# An antibody against a lipoyl-binding domain, substitution by substitution

The surface covered by this antibody Fv was a patch of strands and adjoining loops, where glutamates lay among valines and leucines. It belonged to a lipoyl-binding domain-containing protein from Actinomycetes.

Target: MADFVIRIPRVSVAVSEAELVELLVESGQHVEEGTPIYVVATEKAEQEVEAGASGTVQWTAAAGGTYDIGVQIGVITS

Starting antibody: VH: QVQLVQSGAEVKKPGASVKVSCKASGYTSNRGTMHWVRQAPGQGLEWMGRIYPSVNNTKYAPRLQDRVTMTRDTSTSTVYMELSSLRSEDTAVYYCARRDLIQLDKEYWGQGTTVTVSS VL: DVVMTQSPLSLPVTLGQPASISCKSSQSLLNTRGKNMLNWFQQRPGQSPRRLIYEASKRSSGVPDRFSGSGSGTDFTLKISRVEAEDVGVYYCMQTFDYPYTFGQGTRLEIK

Every structure and outcome here was computed, and none came from an assay. Numbering runs sequentially along each chain, with antibody residues marked heavy or light. Each design was built on the best so far, the reference, and compared with it.

## Heavy Arg50 to Ala

Under heavy Arg50 to Ala, predicted affinity went down sharply. This CDR-H2 arginine had formed a salt bridge with target Glu46, which alanine could not supply. That loss probably mattered, although the variant gave no reliable pose to inspect.

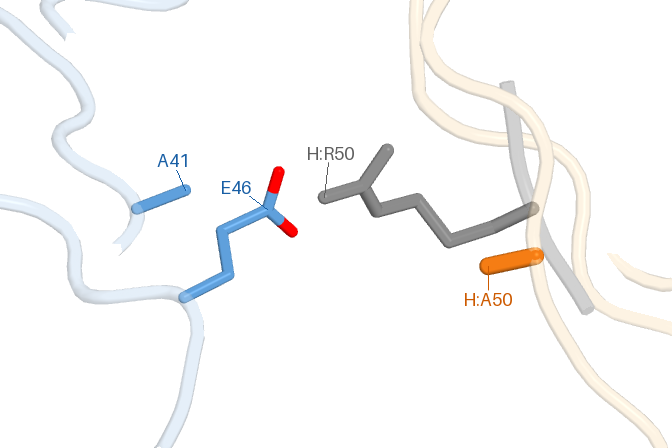
Heavy Arg50 (old, gray) to Ala (new, orange), with target Ala41 and Glu46 in blue. Only one of the repeated predictions is pictured each time, with dashes for its possible hydrogen bonds; some don't hold up in repeat predictions, and the text doesn't count them.

## Light Tyr99 to Phe

What light Tyr99 to Phe did to predicted binding was improve it. This CDR-L3 residue kept its backbone hydrogen bond with target Lys44, while its packing shifted from target residues 43–45 to 44–46. Without the hydroxyl, the ring may have settled better there. Elsewhere, heavy Arg31 gained a salt bridge to target Glu26, and heavy Val55 lost some packing. This became the reference.

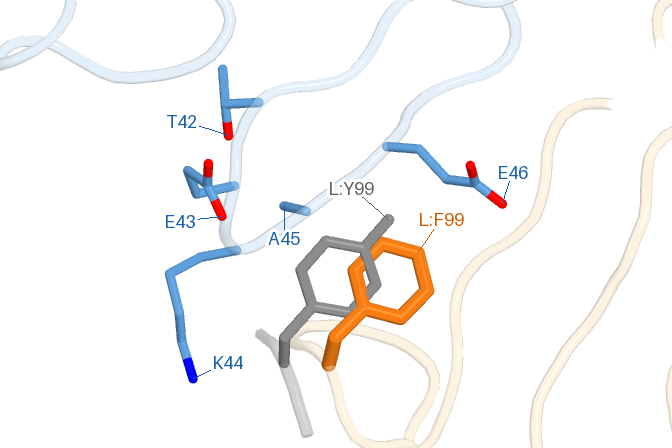
Light Tyr99 to Phe, along target Thr42 through Glu46.

## Heavy Arg50 to Lys

Modelled binding after heavy Arg50 to Lys deteriorated severely, and no dependable pose emerged. So positive charge alone seemed insufficient. Together with the alanine result, this suggested that target Glu46 needed arginine's reach and its broad, hydrogen-bonding tip.

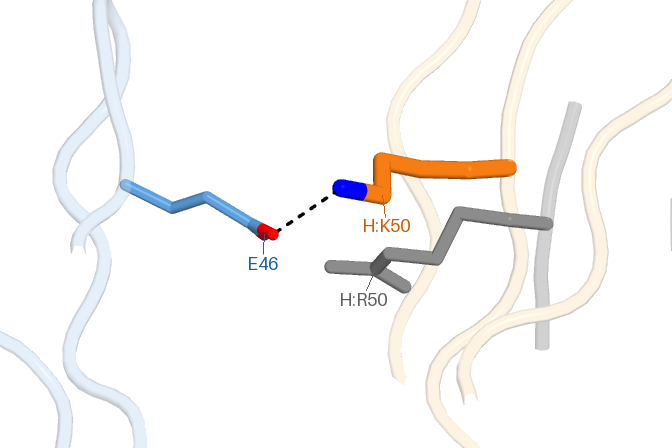
Heavy Arg50 to Lys, with target Glu46.

## Light Phe99 to His

With light Phe99 changed to His, expected affinity fell. Histidine kept the backbone pairing with target Lys44 and still lay against target Glu46, but lost the packing with target Lys44 and Ala45. The smaller, more polar ring apparently covered this loop less well, even though light Tyr101 gained a hydrogen bond to target Glu46.

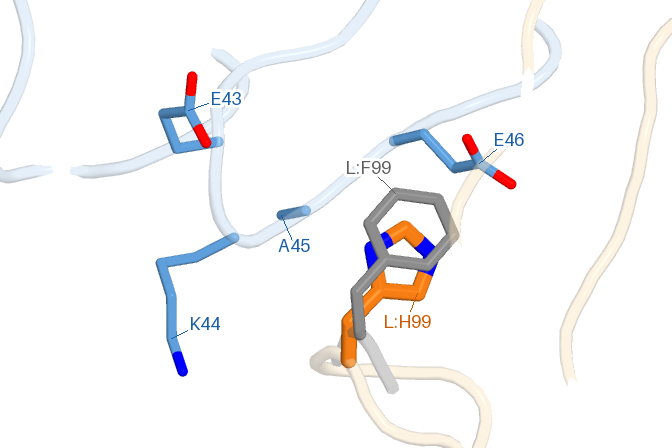
Light Phe99 to His, beside target Glu43 through Glu46.

## Heavy Gly32 to Arg

The effect of heavy Gly32 to Arg was to reduce predicted binding greatly. In CDR-H1, the glycine backbone had hydrogen-bonded to target Glu22. An arginine near that acid might have looked attractive, but the complex could not be placed with confidence, and the cause stayed unclear.

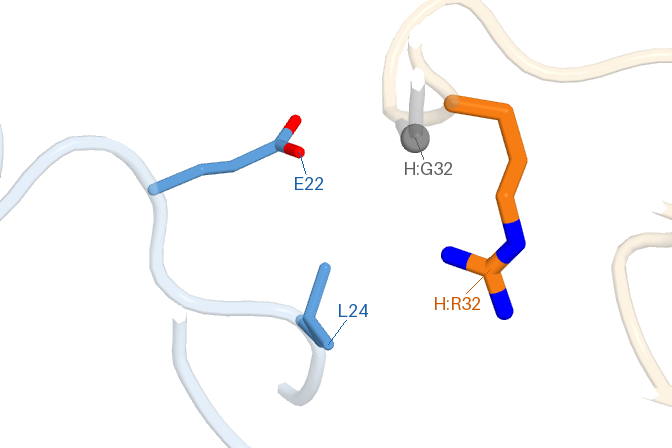
Heavy Gly32 to Arg, laid onto the earlier pose beside target Glu22 and Leu24.

## Heavy Asn57 to Met

Computed binding after heavy Asn57 to Met remained comparable. This CDR-H2 position traded a hydrogen bond to target Glu19 for packing against target Glu19 and Gly64, while still touching target Val21. Gains and losses, here and elsewhere, seemed to cancel, and asparagine stayed.

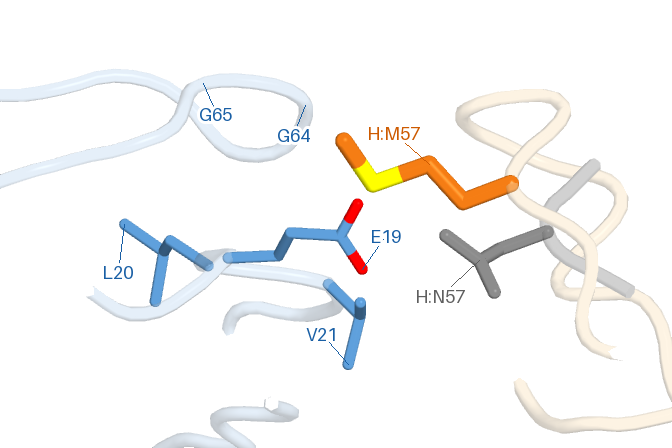
Heavy Asn57 to Met, near target Glu19, Val21 and Gly64.

## Heavy Val55 to Tyr

Under heavy Val55 to Tyr, predicted affinity dropped. Valine, in CDR-H2, had rested against target Glu22. Tyrosine met target Ala63 instead, and heavy Arg31 lost its packing with target Leu24. The larger side chain may have disturbed the local fit.

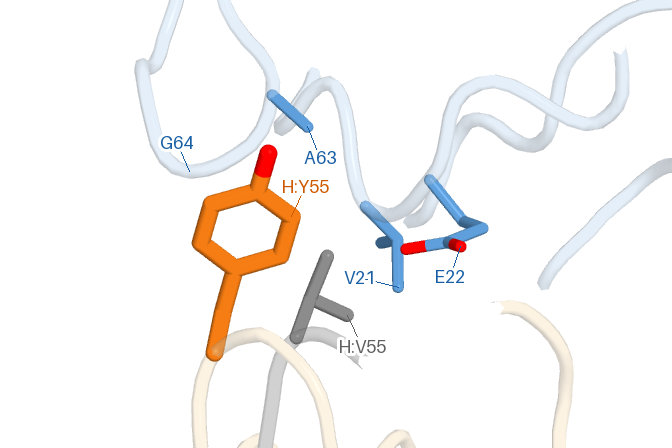
Heavy Val55 to Tyr, with target Val21, Glu22, Ala63 and Gly64.

## Light Asn31 to Leu and light Phe97 to Leu

What light Asn31 to Leu and light Phe97 to Leu did together was greatly reduce modelled binding. The asparagine had only grazed target Gln47, and the phenylalanine target Lys44 and Ala45. Just the faint Ala45 contact survived. Light Thr32 and Arg33 also lost contacts with target Gln47, hinting at altered loop shape, though neither substitution could be blamed alone.

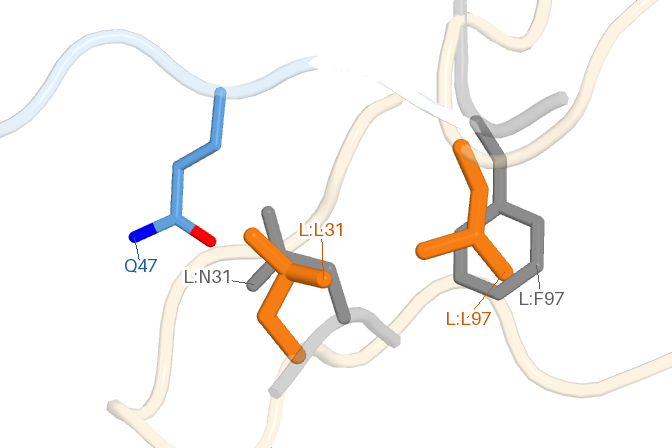
Light Asn31 to Leu and light Phe97 to Leu, with target Gln47.

## Heavy Ser54 to Pro

Predicted binding after heavy Ser54 to Pro deteriorated steeply. This CDR-H2 serine had hydrogen-bonded to target Glu22. Proline has no hydroxyl or backbone NH, and it restricts the loop. Any of these could have mattered, but there was no trustworthy pose to decide among them.

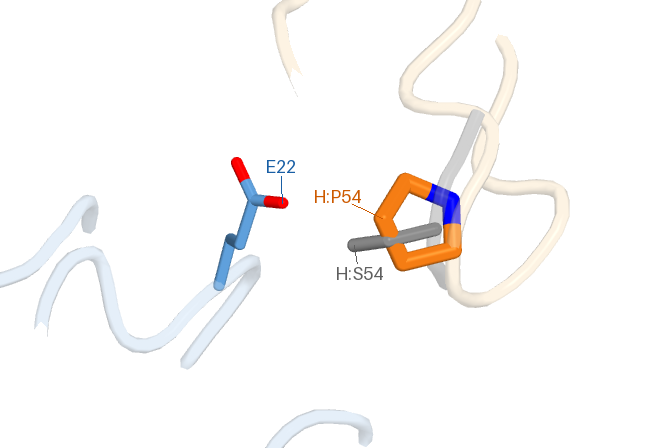
Heavy Ser54 to Pro, laid onto the earlier pose beside target Glu22.

## Light Arg33 to Tyr

Under light Arg33 to Tyr, computed affinity plunged. This CDR-L1 arginine had lain against target Gln47 and formed a salt bridge with target Glu50. With the variant's placement uncertain, the cost of removing arginine could not be separated from that of accommodating tyrosine.

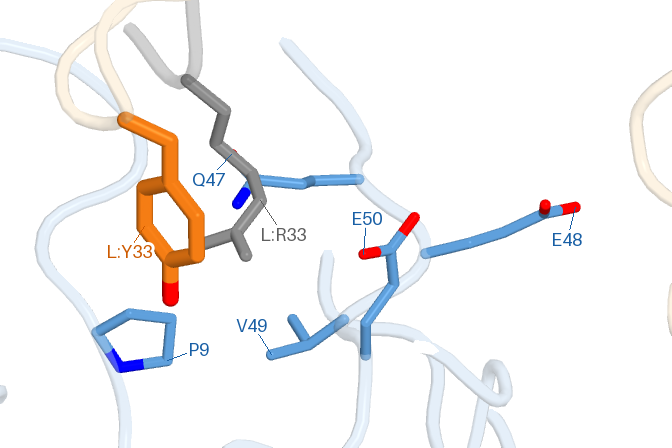
Light Arg33 to Tyr, near target Pro9 and Gln47 through Glu50.

## Light Phe99 to Ile

The light Phe99 to Ile variant cut predicted binding drastically and yielded no convincing pose. Phenylalanine had spread across target Lys44, Ala45 and Glu46. Hydrophobicity alone seemed inadequate there, perhaps because branched isoleucine could not imitate a flat ring.

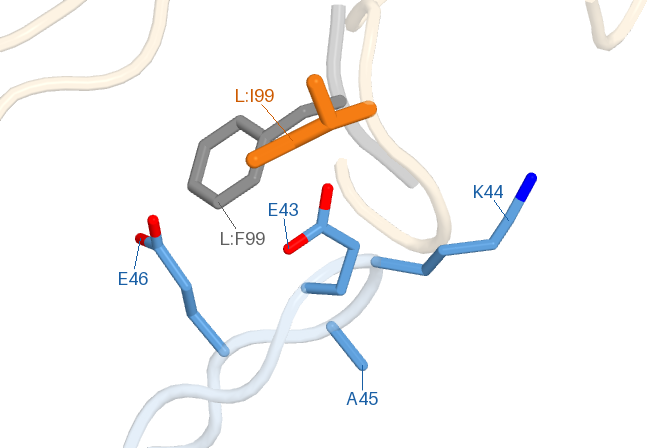
Light Phe99 to Ile, beside target Glu43 through Glu46.

## Heavy Arg31 to Lys

Modelled binding after heavy Arg31 to Lys improved. In CDR-H1, lysine preserved the packing with target Glu22 and Leu24 and the salt bridge to target Glu26. It added a hydrogen bond to the backbone of target Leu23, plausibly the source of the gain. This design became the reference.

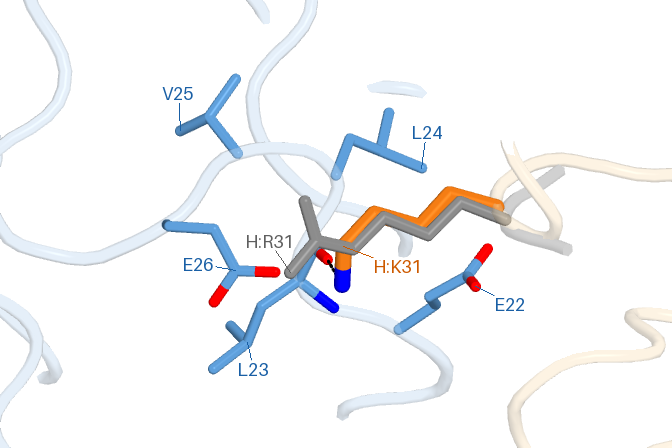
Heavy Arg31 to Lys, along target Glu22 through Glu26.

## Light Arg33 to Phe and light Asp98 to Glu

Under light Arg33 to Phe with light Asp98 to Glu, predicted affinity went up, and both were carried forward. Phenylalanine gave up arginine's hydrogen bond to the target Glu48 backbone, kept contact with target Gln47, and reached the nonpolar target Pro9 and Val49. Light Glu98 lay against target Lys44, as aspartate had. The new nonpolar packing was a plausible explanation, but neither substitution was tested alone.

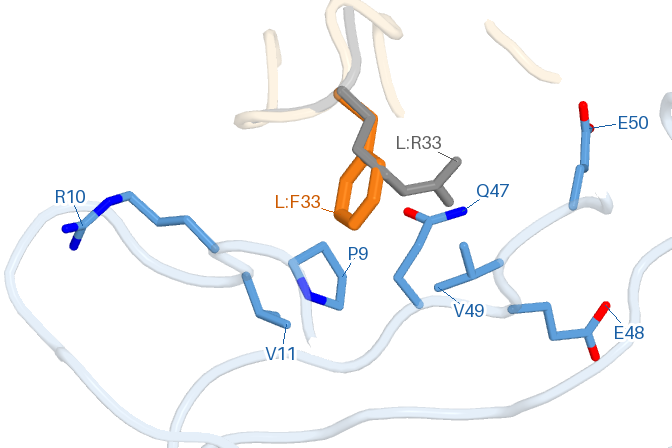
Light Arg33 to Phe, among target Pro9, Val11, Gln47 and Val49.

## Light Glu98 to Leu

What light Glu98 to Leu did to expected binding was essentially nothing. Either side chain leaned from CDR-L3 onto target Lys44, suggesting that negative charge was dispensable here. Light Thr32 lost some contacts, and the reference kept glutamate.

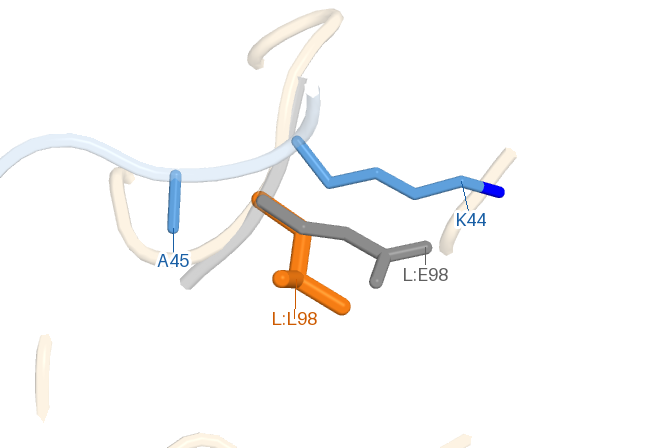
Light Glu98 to Leu, with target Lys44 and Ala45.

## Heavy Asp100 to Glu

Computed binding after heavy Asp100 to Glu stayed about level. Neither acid made lasting contact with the target from this CDR-H3 position, so the extra length presumably mattered little. Aspartate remained.

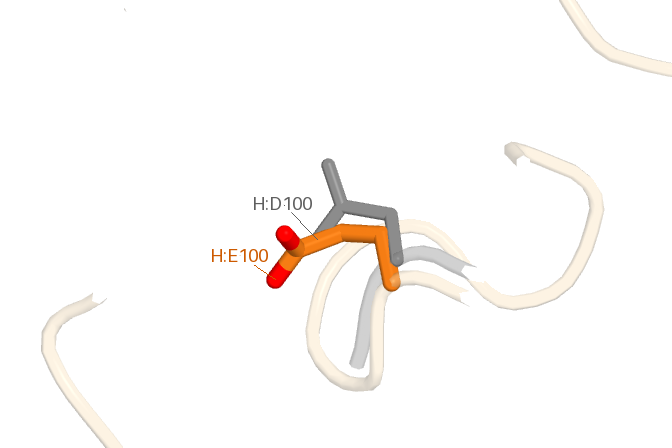
Heavy Asp100 to Glu, with no target residue near enough to draw.

## Heavy Val55 to Phe and light Lys35 to Arg

Under heavy Val55 to Phe plus light Lys35 to Arg, predicted affinity fell sharply. The ring kept contact with target Glu22 but exchanged target Val21 for Ala63. The CDR-L1 arginine retained the salt bridge to target Glu50 and added a hydrogen bond to the target Glu48 backbone. The ring's shift recalled heavy Tyr55, but the contacts did not explain so large a loss or assign it to either substitution.

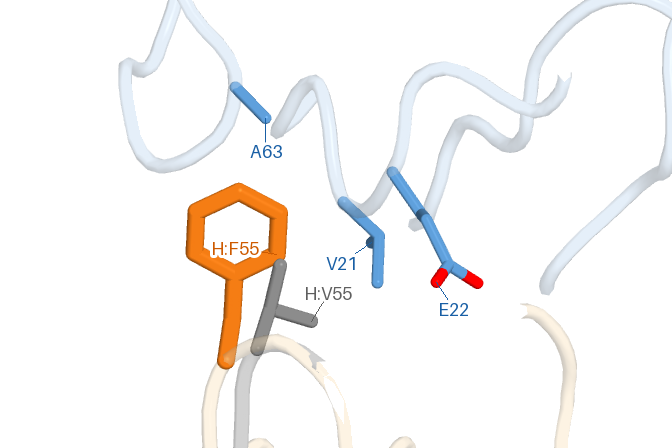
Heavy Val55 to Phe, with target Val21, Glu22 and Ala63.

## Heavy Gly32 to Tyr

The effect of heavy Gly32 to Tyr was to improve predicted binding, and it was kept. Glycine's backbone bond to target Glu22 disappeared, and tyrosine made no persistent target contact. However, heavy Lys31 moved its salt bridge from target Glu26 to Glu22, heavy Ser54 hydrogen-bonded to that same Glu22, and heavy Leu101 reached target Val39. The benefit therefore looked indirect, and bulk alone could not explain arginine's earlier result here.

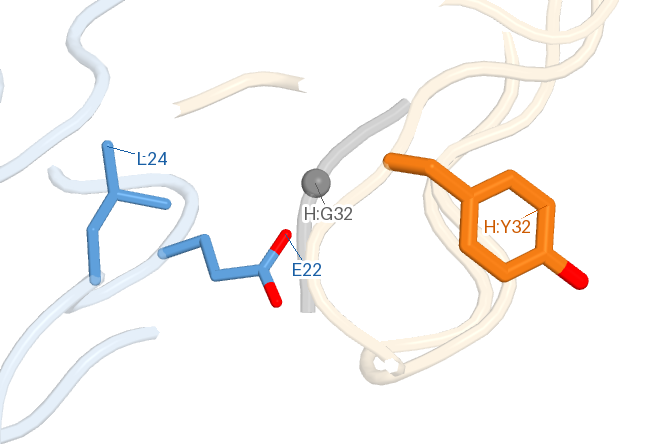
Heavy Gly32 to Tyr, near target Glu22 and Leu24.

## The substitutions carried forward

That design was the best overall, with predicted binding far better than the start. It carried heavy Lys31 and Tyr32, and light Phe33, Glu98 and Phe99.

Final antibody: VH: QVQLVQSGAEVKKPGASVKVSCKASGYTSNKYTMHWVRQAPGQGLEWMGRIYPSVNNTKYAPRLQDRVTMTRDTSTSTVYMELSSLRSEDTAVYYCARRDLIQLDKEYWGQGTTVTVSS VL: DVVMTQSPLSLPVTLGQPASISCKSSQSLLNTFGKNMLNWFQQRPGQSPRRLIYEASKRSSGVPDRFSGSGSGTDFTLKISRVEAEDVGVYYCMQTFEFPYTFGQGTRLEIK

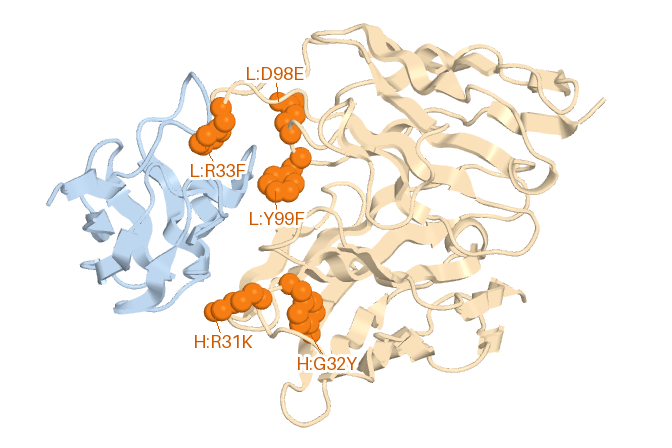
The whole final complex, with the target pale blue, the antibody pale orange and the substituted side chains as orange spheres.

So what did this target want? The predictions favored well-placed partners for its glutamates: heavy Arg50, heavy Tyr52 and light Tyr101 for target Glu46, heavy Lys31 and Ser54 for target Glu22, and light Lys35 for target Glu50. They favored phenylalanine at light 99 and, alongside light Glu98, at light 33, plus compact valine at heavy 55 and a supporting tyrosine at heavy 32. Heavy 57, heavy 100 and light 98 tolerated the alternatives tried.

They disfavored alanine or lysine at heavy 50, arginine at heavy 32, proline at heavy 54, large rings at heavy 55, histidine or isoleucine at light 99, tyrosine at light 33, and paired leucines at light 31 and 97. On this surface, matching charge or hydrophobicity seemed to help only when the side chain's shape also fitted.